Mutating a nanobody against a Cytophagales plasmid stabilization protein

The target is a plasmid stabilization system protein from Cytophagales, or possibly one domain of it: MQYHFEVKEEAADEISDAFTWYEGQKEGLGVEFVNLLEGYFNRITENPLLYPIGSGEERVAVLKRFPYKVVYGIEKETIVVYAVFHTSRNPEDLER

The starting binder is a nanobody, numbered sequentially along its chain: EVQLVESGGGLVQAGGSLRLSCVASGITFDNKTVAWYRQPPGNERDWVATIFSFLTFIADSVKGRFTVSRDNAKNTLYLQMNSLEPEDTATYYCWDYDSNIWGQGTLVTVSS

Co-folded model of the target and the binder:
Amino acid sequence: MQYHFEVKEEAADEISDAFTWYEGQKEGLGVEFVNLLEGYFNRITENPLLYPIGSGEERVAVLKRFPYKVVYGIEKETIVVYAVFHTSRNPEDLER
Amino acid sequence: EVQLVESGGGLVQAGGSLRLSCVASGITFDNKTVAWYRQPPGNERDWVATIFSFLTFIADSVKGRFTVSRDNAKNTLYLQMNSLEPEDTATYYCWDYDSNIWGQGTLVTVSS
Repeated sequence: MQYHFEVKEEAADEISDAFTWYEGQKEGLGVEFVNLLEGYFNRITENPLLYPIGSGEERVAVLKRFPYKVVYGIEKETIVVYAVFHTSRNPEDLER
Repeated sequence: EVQLVESGGGLVQAGGSLRLSCVASGITFDNKTVAWYRQPPGNERDWVATIFSFLTFIADSVKGRFTVSRDNAKNTLYLQMNSLEPEDTATYYCWDYDSNIWGQGTLVTVSS
């Protein structure tokens, strides 16, 4: 597999917001969050079809331990992360 | 054995710049979540910056002034500190999440 990997600016902002919030709760917790998130990105890169389709052609990986999910898709040879949302968010937000 | 060694600290005037280095041995920084923390004199350790894969995170108090980067070929984490203020005075520590290893620290003193 030779996919390029891209994180949209909005998703990067969401990751940054989540990181800052967790790190403010406990030293090192934000780092735990992004380290877990990197594991999901690596698995997606190795097998982009691993996680189920949530809406349209977008796929959703639900994080363990943290109440977040990753919304991504495949555009040609690029995996694109569209969002990293808190799991309590309305599913309609994923269709944007 | 995992070791992290910080360097580049010193005395600098307010408004000045320093670049800190953290060299790792026993692990590679490639694909690792690694971070900079600092401990001001008499205060608790504060998070400064984290590098995670292709993303970097910077604490709000230093955003726009500090940047973090990684050189995988040299197995080195960097912290570029610009527009230094006396409040940035601290011992700066490098930290590797997976091994939970801290360096011994490098002192940065910013004079007014």

The structures and binding effects described here, however plausible, are computed predictions rather than measurements.

What happens when the starting binder receives T33V/F54W/F57Q? The variant underperforms in silico, and the binder cannot be placed reliably. Originally, T33 in CDR1 hydrogen-bonds to target N35. In CDR2, F54 rests against target F5, V7 and F41, while F57 covers target I15, S16, F19 and V34. Valine lacks threonine's hydroxyl, tryptophan needs more room, and glutamine brings a polar group to a largely nonpolar patch. Any of these could be responsible.

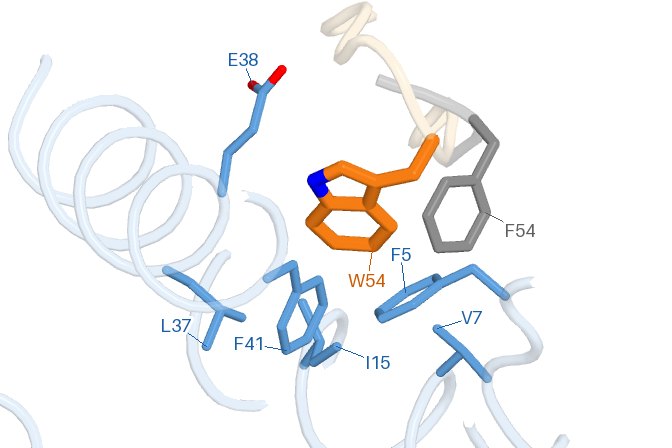
F54W near target F5, V7 and F41, with the old side chain in gray, the new one in orange and target residues in blue. Each close-up shows one of several predicted models, with close polar atoms joined by dashes; only those that persist from model to model count as bonds in the text.

How does Y97H, in CDR3, compare with the starting design? Computed binding goes down. The tyrosine lies across V31, E32 and N35 on a target helix, whereas histidine yields no dependable model of the complex. A smaller, more polar ring probably covers this stretch less well.

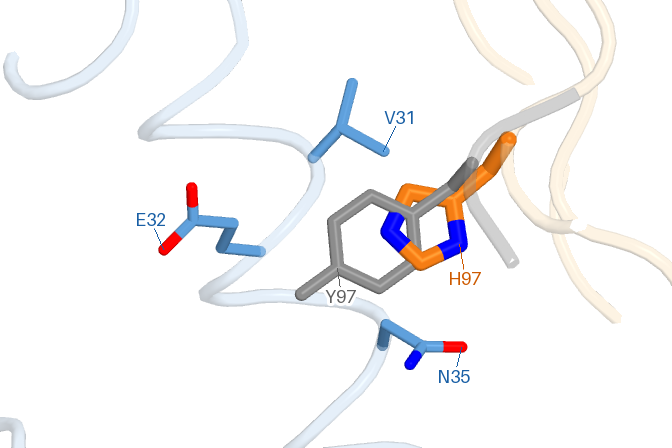
Y97H beside target V31, E32 and N35.

What does T33W/F57G/D98Q do? It is predicted to be damaging, and leaves the binder's position uncertain. Tryptophan puts a large ring where T33 bonds to target N35, and glycine removes the side chain covering target F19 and its neighbors. D98, in CDR3, only grazes target N35, so the other two mutations seem likelier causes, though none is tested alone.

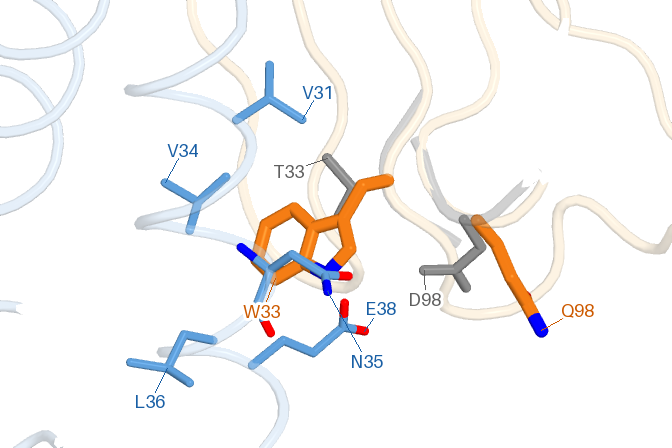
T33W and D98Q laid onto the earlier design's pose, near target V34, N35 and E38.

What is the effect of N31G in CDR1? Predicted binding is reduced, with no trustworthy arrangement of the two proteins. Binder N31 only brushes target E38, so its contacts hardly explain this. Glycine may make the loop too flexible.

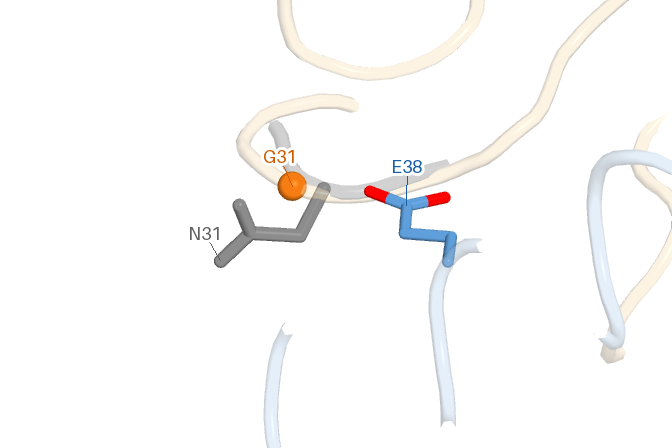
N31G next to target E38.

How does the binder respond to F52P in CDR2? This variant outperforms the start by a wide margin in silico and becomes the best design so far. F52 presses against target V34, L37, E38 and F41, while proline just reaches E38. Elsewhere, binder T33 now packs against target N35 and hydrogen-bonds to target E38, and binder T50 meets target V31, although binder F54 loses target F5. A small, rigid residue may let the neighboring loops settle closer, which would outweigh the ring's own contacts.

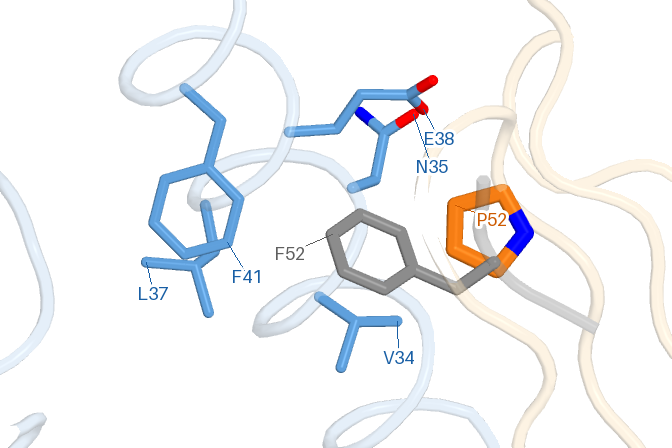
F52P facing target V34, L37, E38 and F41.

With P52 in place, what comes of T50L/P52E/D98Y? Computed binding goes down. L50 in CDR2 keeps threonine's contacts with target F19 and V31 and adds V34, while Y98 finds no lasting partner. E52 brings a negative charge close to target E38. Repulsion is a plausible cause, and new packing by binder S53 and F54 does not rescue the variant.

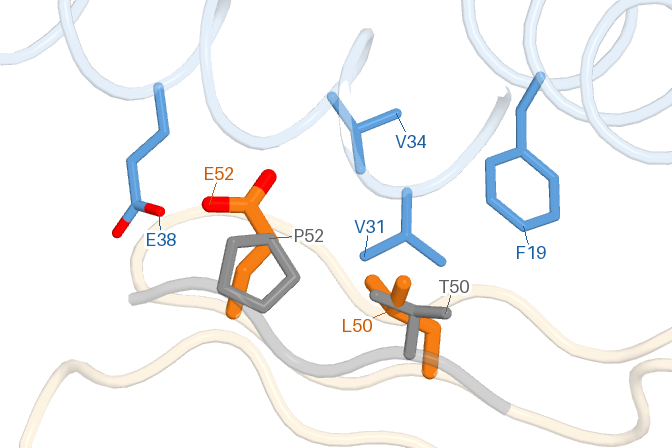
T50L and P52E near target F19, V31, V34 and E38.

How does F54M/Y97R/D98Y fare on the same F52P design? Predicted binding is sharply reduced, and no convincing complex emerges. The variant gives up the F54 ring against target E38 and F41, and the Y97 ring against target V31, E32 and N35. Arginine might seem suited to target E32, but it may cover V31 poorly. That would agree with Y97H, although the three effects cannot be separated.

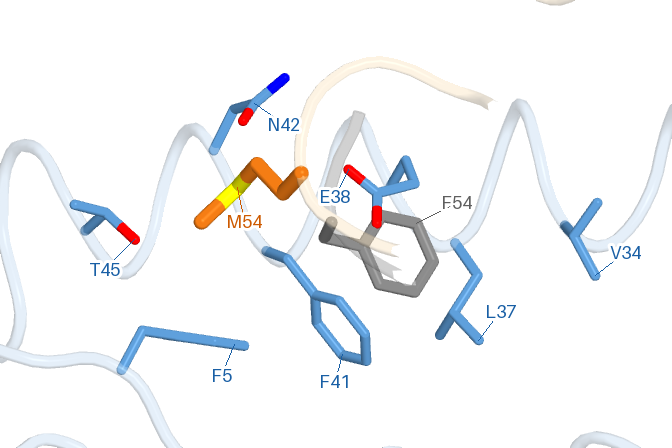
F54M among target residues including F5, E38 and F41.

What about D98N alone? It is predicted to be advantageous, making F52P/D98N the best design so far. Aspartate makes only glancing contact with target N35, whereas asparagine hydrogen-bonds to it. The amide is about the same size, can donate as well as accept hydrogen bonds, and removes a negative charge facing an acidic helix. Either the bond or the lost charge could account for the gain.

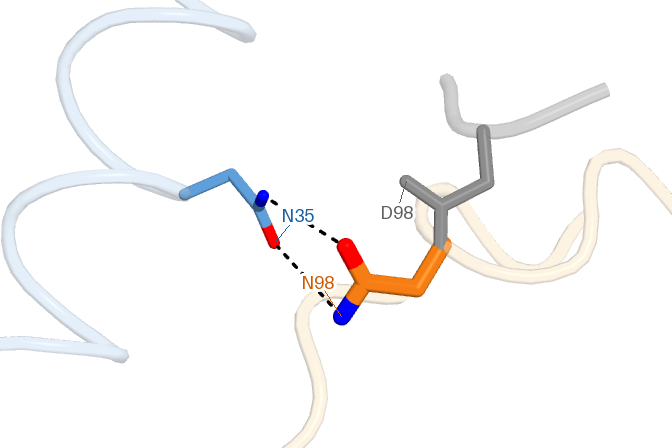
D98N beside target N35.

What follows from adding L55F in CDR2? The variant underperforms in silico. Leucine touches target A12 and I15, while phenylalanine keeps I15 and reaches V7 and F41 instead of A12. In the framework, binder Y37 gains contacts with target E23, E27 and G28, but binder N31 and T33 lose their hydrogen bonds to target N42 and E38, respectively. The larger ring may tilt the binder at CDR1's expense.

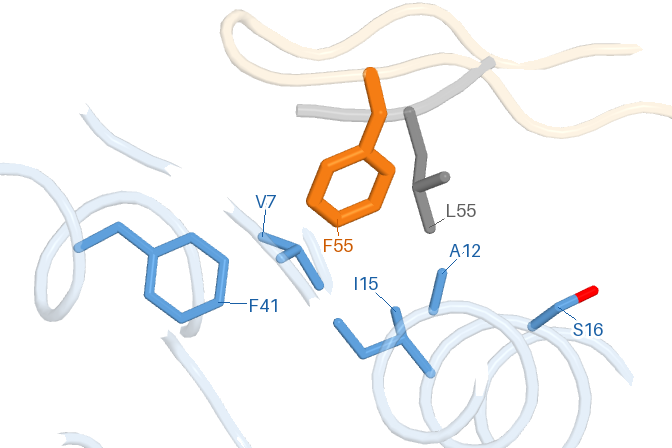
L55F near target V7, A12, I15 and F41.

Where does D30S/P52F/F57I stand against F52P/D98N? Computed binding goes down steeply. Binder position 30 has no stable contact before or after. P52 touches target V34, and the restored phenylalanine adds F19 and V31, while I57 keeps target S16 and F19 but lets go of V34. Binder N31 loses target N42 and binder T50 loses target V31, though binder R45 gains a salt bridge to target E27. Renewed bulk at 52 is the natural suspect, since it reverses an earlier gain.

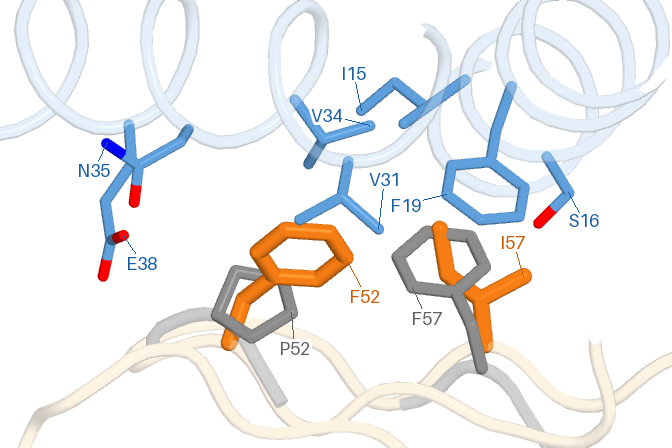
F57I and P52F near target S16, F19, V31 and V34.

What does I58Y in CDR2 contribute? Predicted binding is reduced. Neither residue has a persistent contact with the target, so the interface offers no explanation. An effect on the nanobody's own structure is possible.

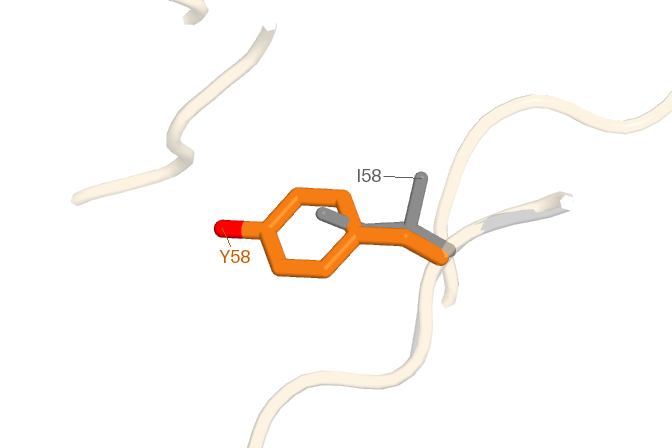
I58Y, with no target residue close enough to be drawn.

And F57I by itself? It is predicted to be tolerated, scarcely differing from F52P/D98N, which remains the best design so far. Isoleucine again holds target S16 and F19 without V34. Binder N31 and T50 suffer the same losses as in D30S/P52F/F57I, apparently offset by binder Y37 and R45 engaging target E23 and E27. That triple variant's large drop therefore probably involves P52F or D30S.

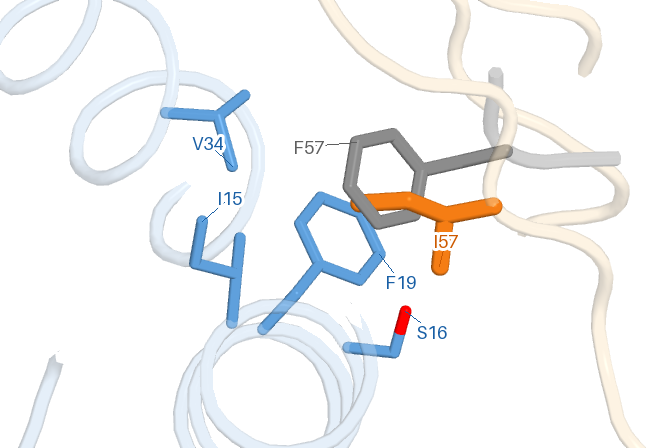
F57I beside target I15, S16, F19 and V34.

What results when N31K/F54V/F57Y joins F52P/D98N? Predicted binding is improved, and this becomes the best design so far. The binder shifts, and K31 gives up asparagine's contacts with target N42. V54 loses target I15, V34 and L37, but keeps E38 and F41, reaches F5 and hydrogen-bonds to E38 through its backbone. Y57 leaves target S16 and F19 to lie against I15, V34 and E38, also hydrogen-bonding to E38. Binder T33 loses its bond to that glutamate, while binder Y37 gains target E23 and E27. The gain may come from CDR2 reorganizing around target E38, but no single mutation can be credited.

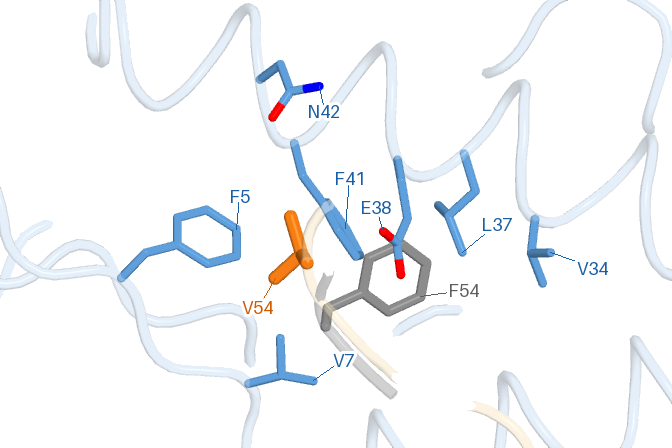
F54V near target F5, V34, L37, E38 and F41.

How does this design take D30S/P52F/S99N? The combination is predicted to be severely damaging. Binder positions 30 and 99 stay clear of the target. F52 extends proline's contact with target E38 to V34 and N35, but binder V54 loses target F5 and F41, and binder T50 loses target V31. The ring again seems to displace its neighbors, although D30S accompanies it both times and cannot be ruled out.

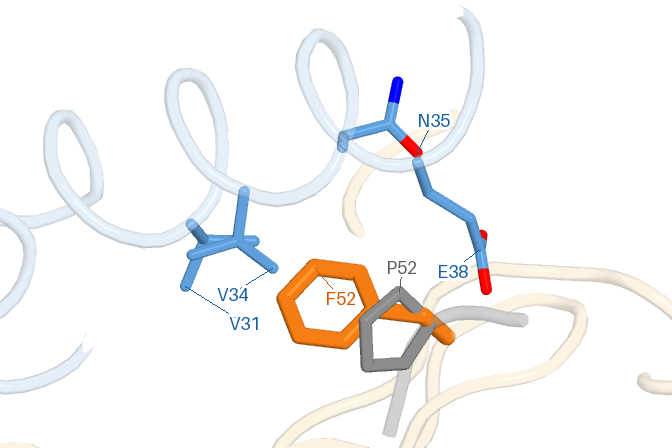
P52F against target V31, V34, N35 and E38.

What happens with S53G/L55F/Y57I, all in CDR2? Computed binding goes down markedly. S53 hydrogen-bonds to target E38 and N42, whereas glycine hardly reaches E38. F55 trades leucine's contact with target V7 and its backbone bond to E38 for packing against I15 and F41. I57 meets target F19 and V34 but cannot replace tyrosine's bond to E38. Each mutation removes hydrogen bonding to the same glutamate, which probably explains much of the loss.

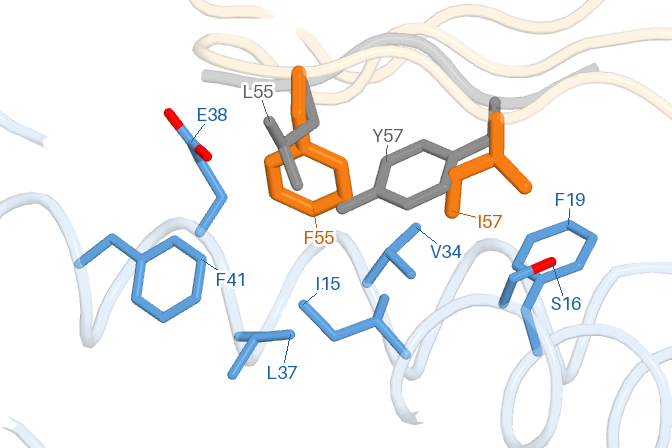
Y57I and L55F near target I15, F19, V34, E38 and F41.

What is the outcome of P52E/V54N/Y57F? The variant badly underperforms in silico, with no reliable placement on the target. Glutamate replaces the proline lying against target E38, asparagine puts a polar group where valine meets target F5 and F41, and phenylalanine lacks the hydroxyl that tyrosine offers target E38. All three are plausible liabilities.

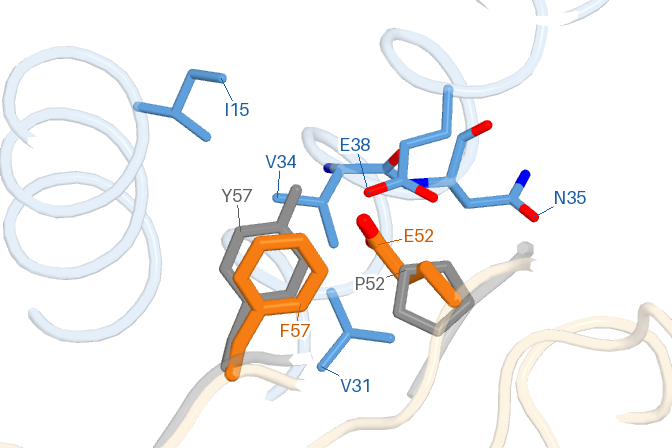
Y57F and P52E laid onto the earlier design's pose, near target I15, V34 and E38.

The best design overall carries N31K/F52P/F54V/F57Y/D98N. Its interface is modelled with confidence, and its predicted binding is greatly improved over the start: EVQLVESGGGLVQAGGSLRLSCVASGITFDKKTVAWYRQPPGNERDWVATIPSVLTYIADSVKGRFTVSRDNAKNTLYLQMNSLEPEDTATYYCWDYNSNIWGQGTLVTVSS

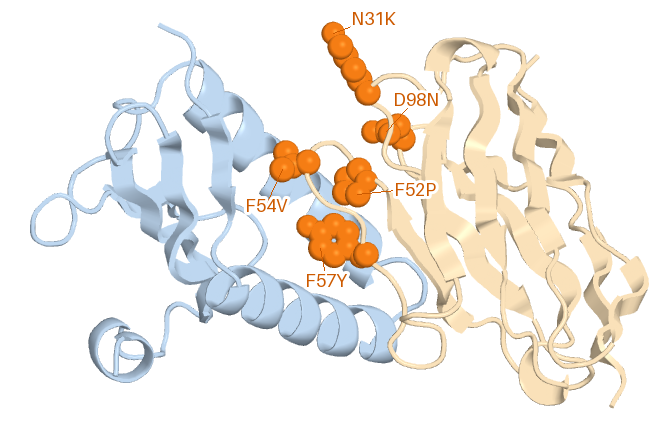
The final complex, with the target in pale blue, the binder in pale orange and side chains that differ from the start as orange spheres.

The predictions favor a CDR2 that surrounds target E38 with hydrogen-bond donors: binder S53, the backbone at 54 and 55, and tyrosine at 57. They favor compact, uncharged proline at 52, and nonpolar side chains at 54 and 55 against target F5, V7 and F41. Along the same target helix, binder T33 bonds to N35, while binder T50, W95 and Y97 cover V31. Asparagine is preferred to aspartate at binder 98, although its bond to target N35 is not evident in the final model. In the framework, whose residues go untested, aromatic Y37 and W47 meet target E23, W47 also covers target F19, and positively charged R45 pairs with target E27.

The predictions argue against glycine at binder 31, phenylalanine at 55, tyrosine at 58 and replacing the tyrosine at 97. From combined mutations, they also suggest avoiding a bulky or acidic residue at 52 and keeping the hydrogen bonds to target E38 intact.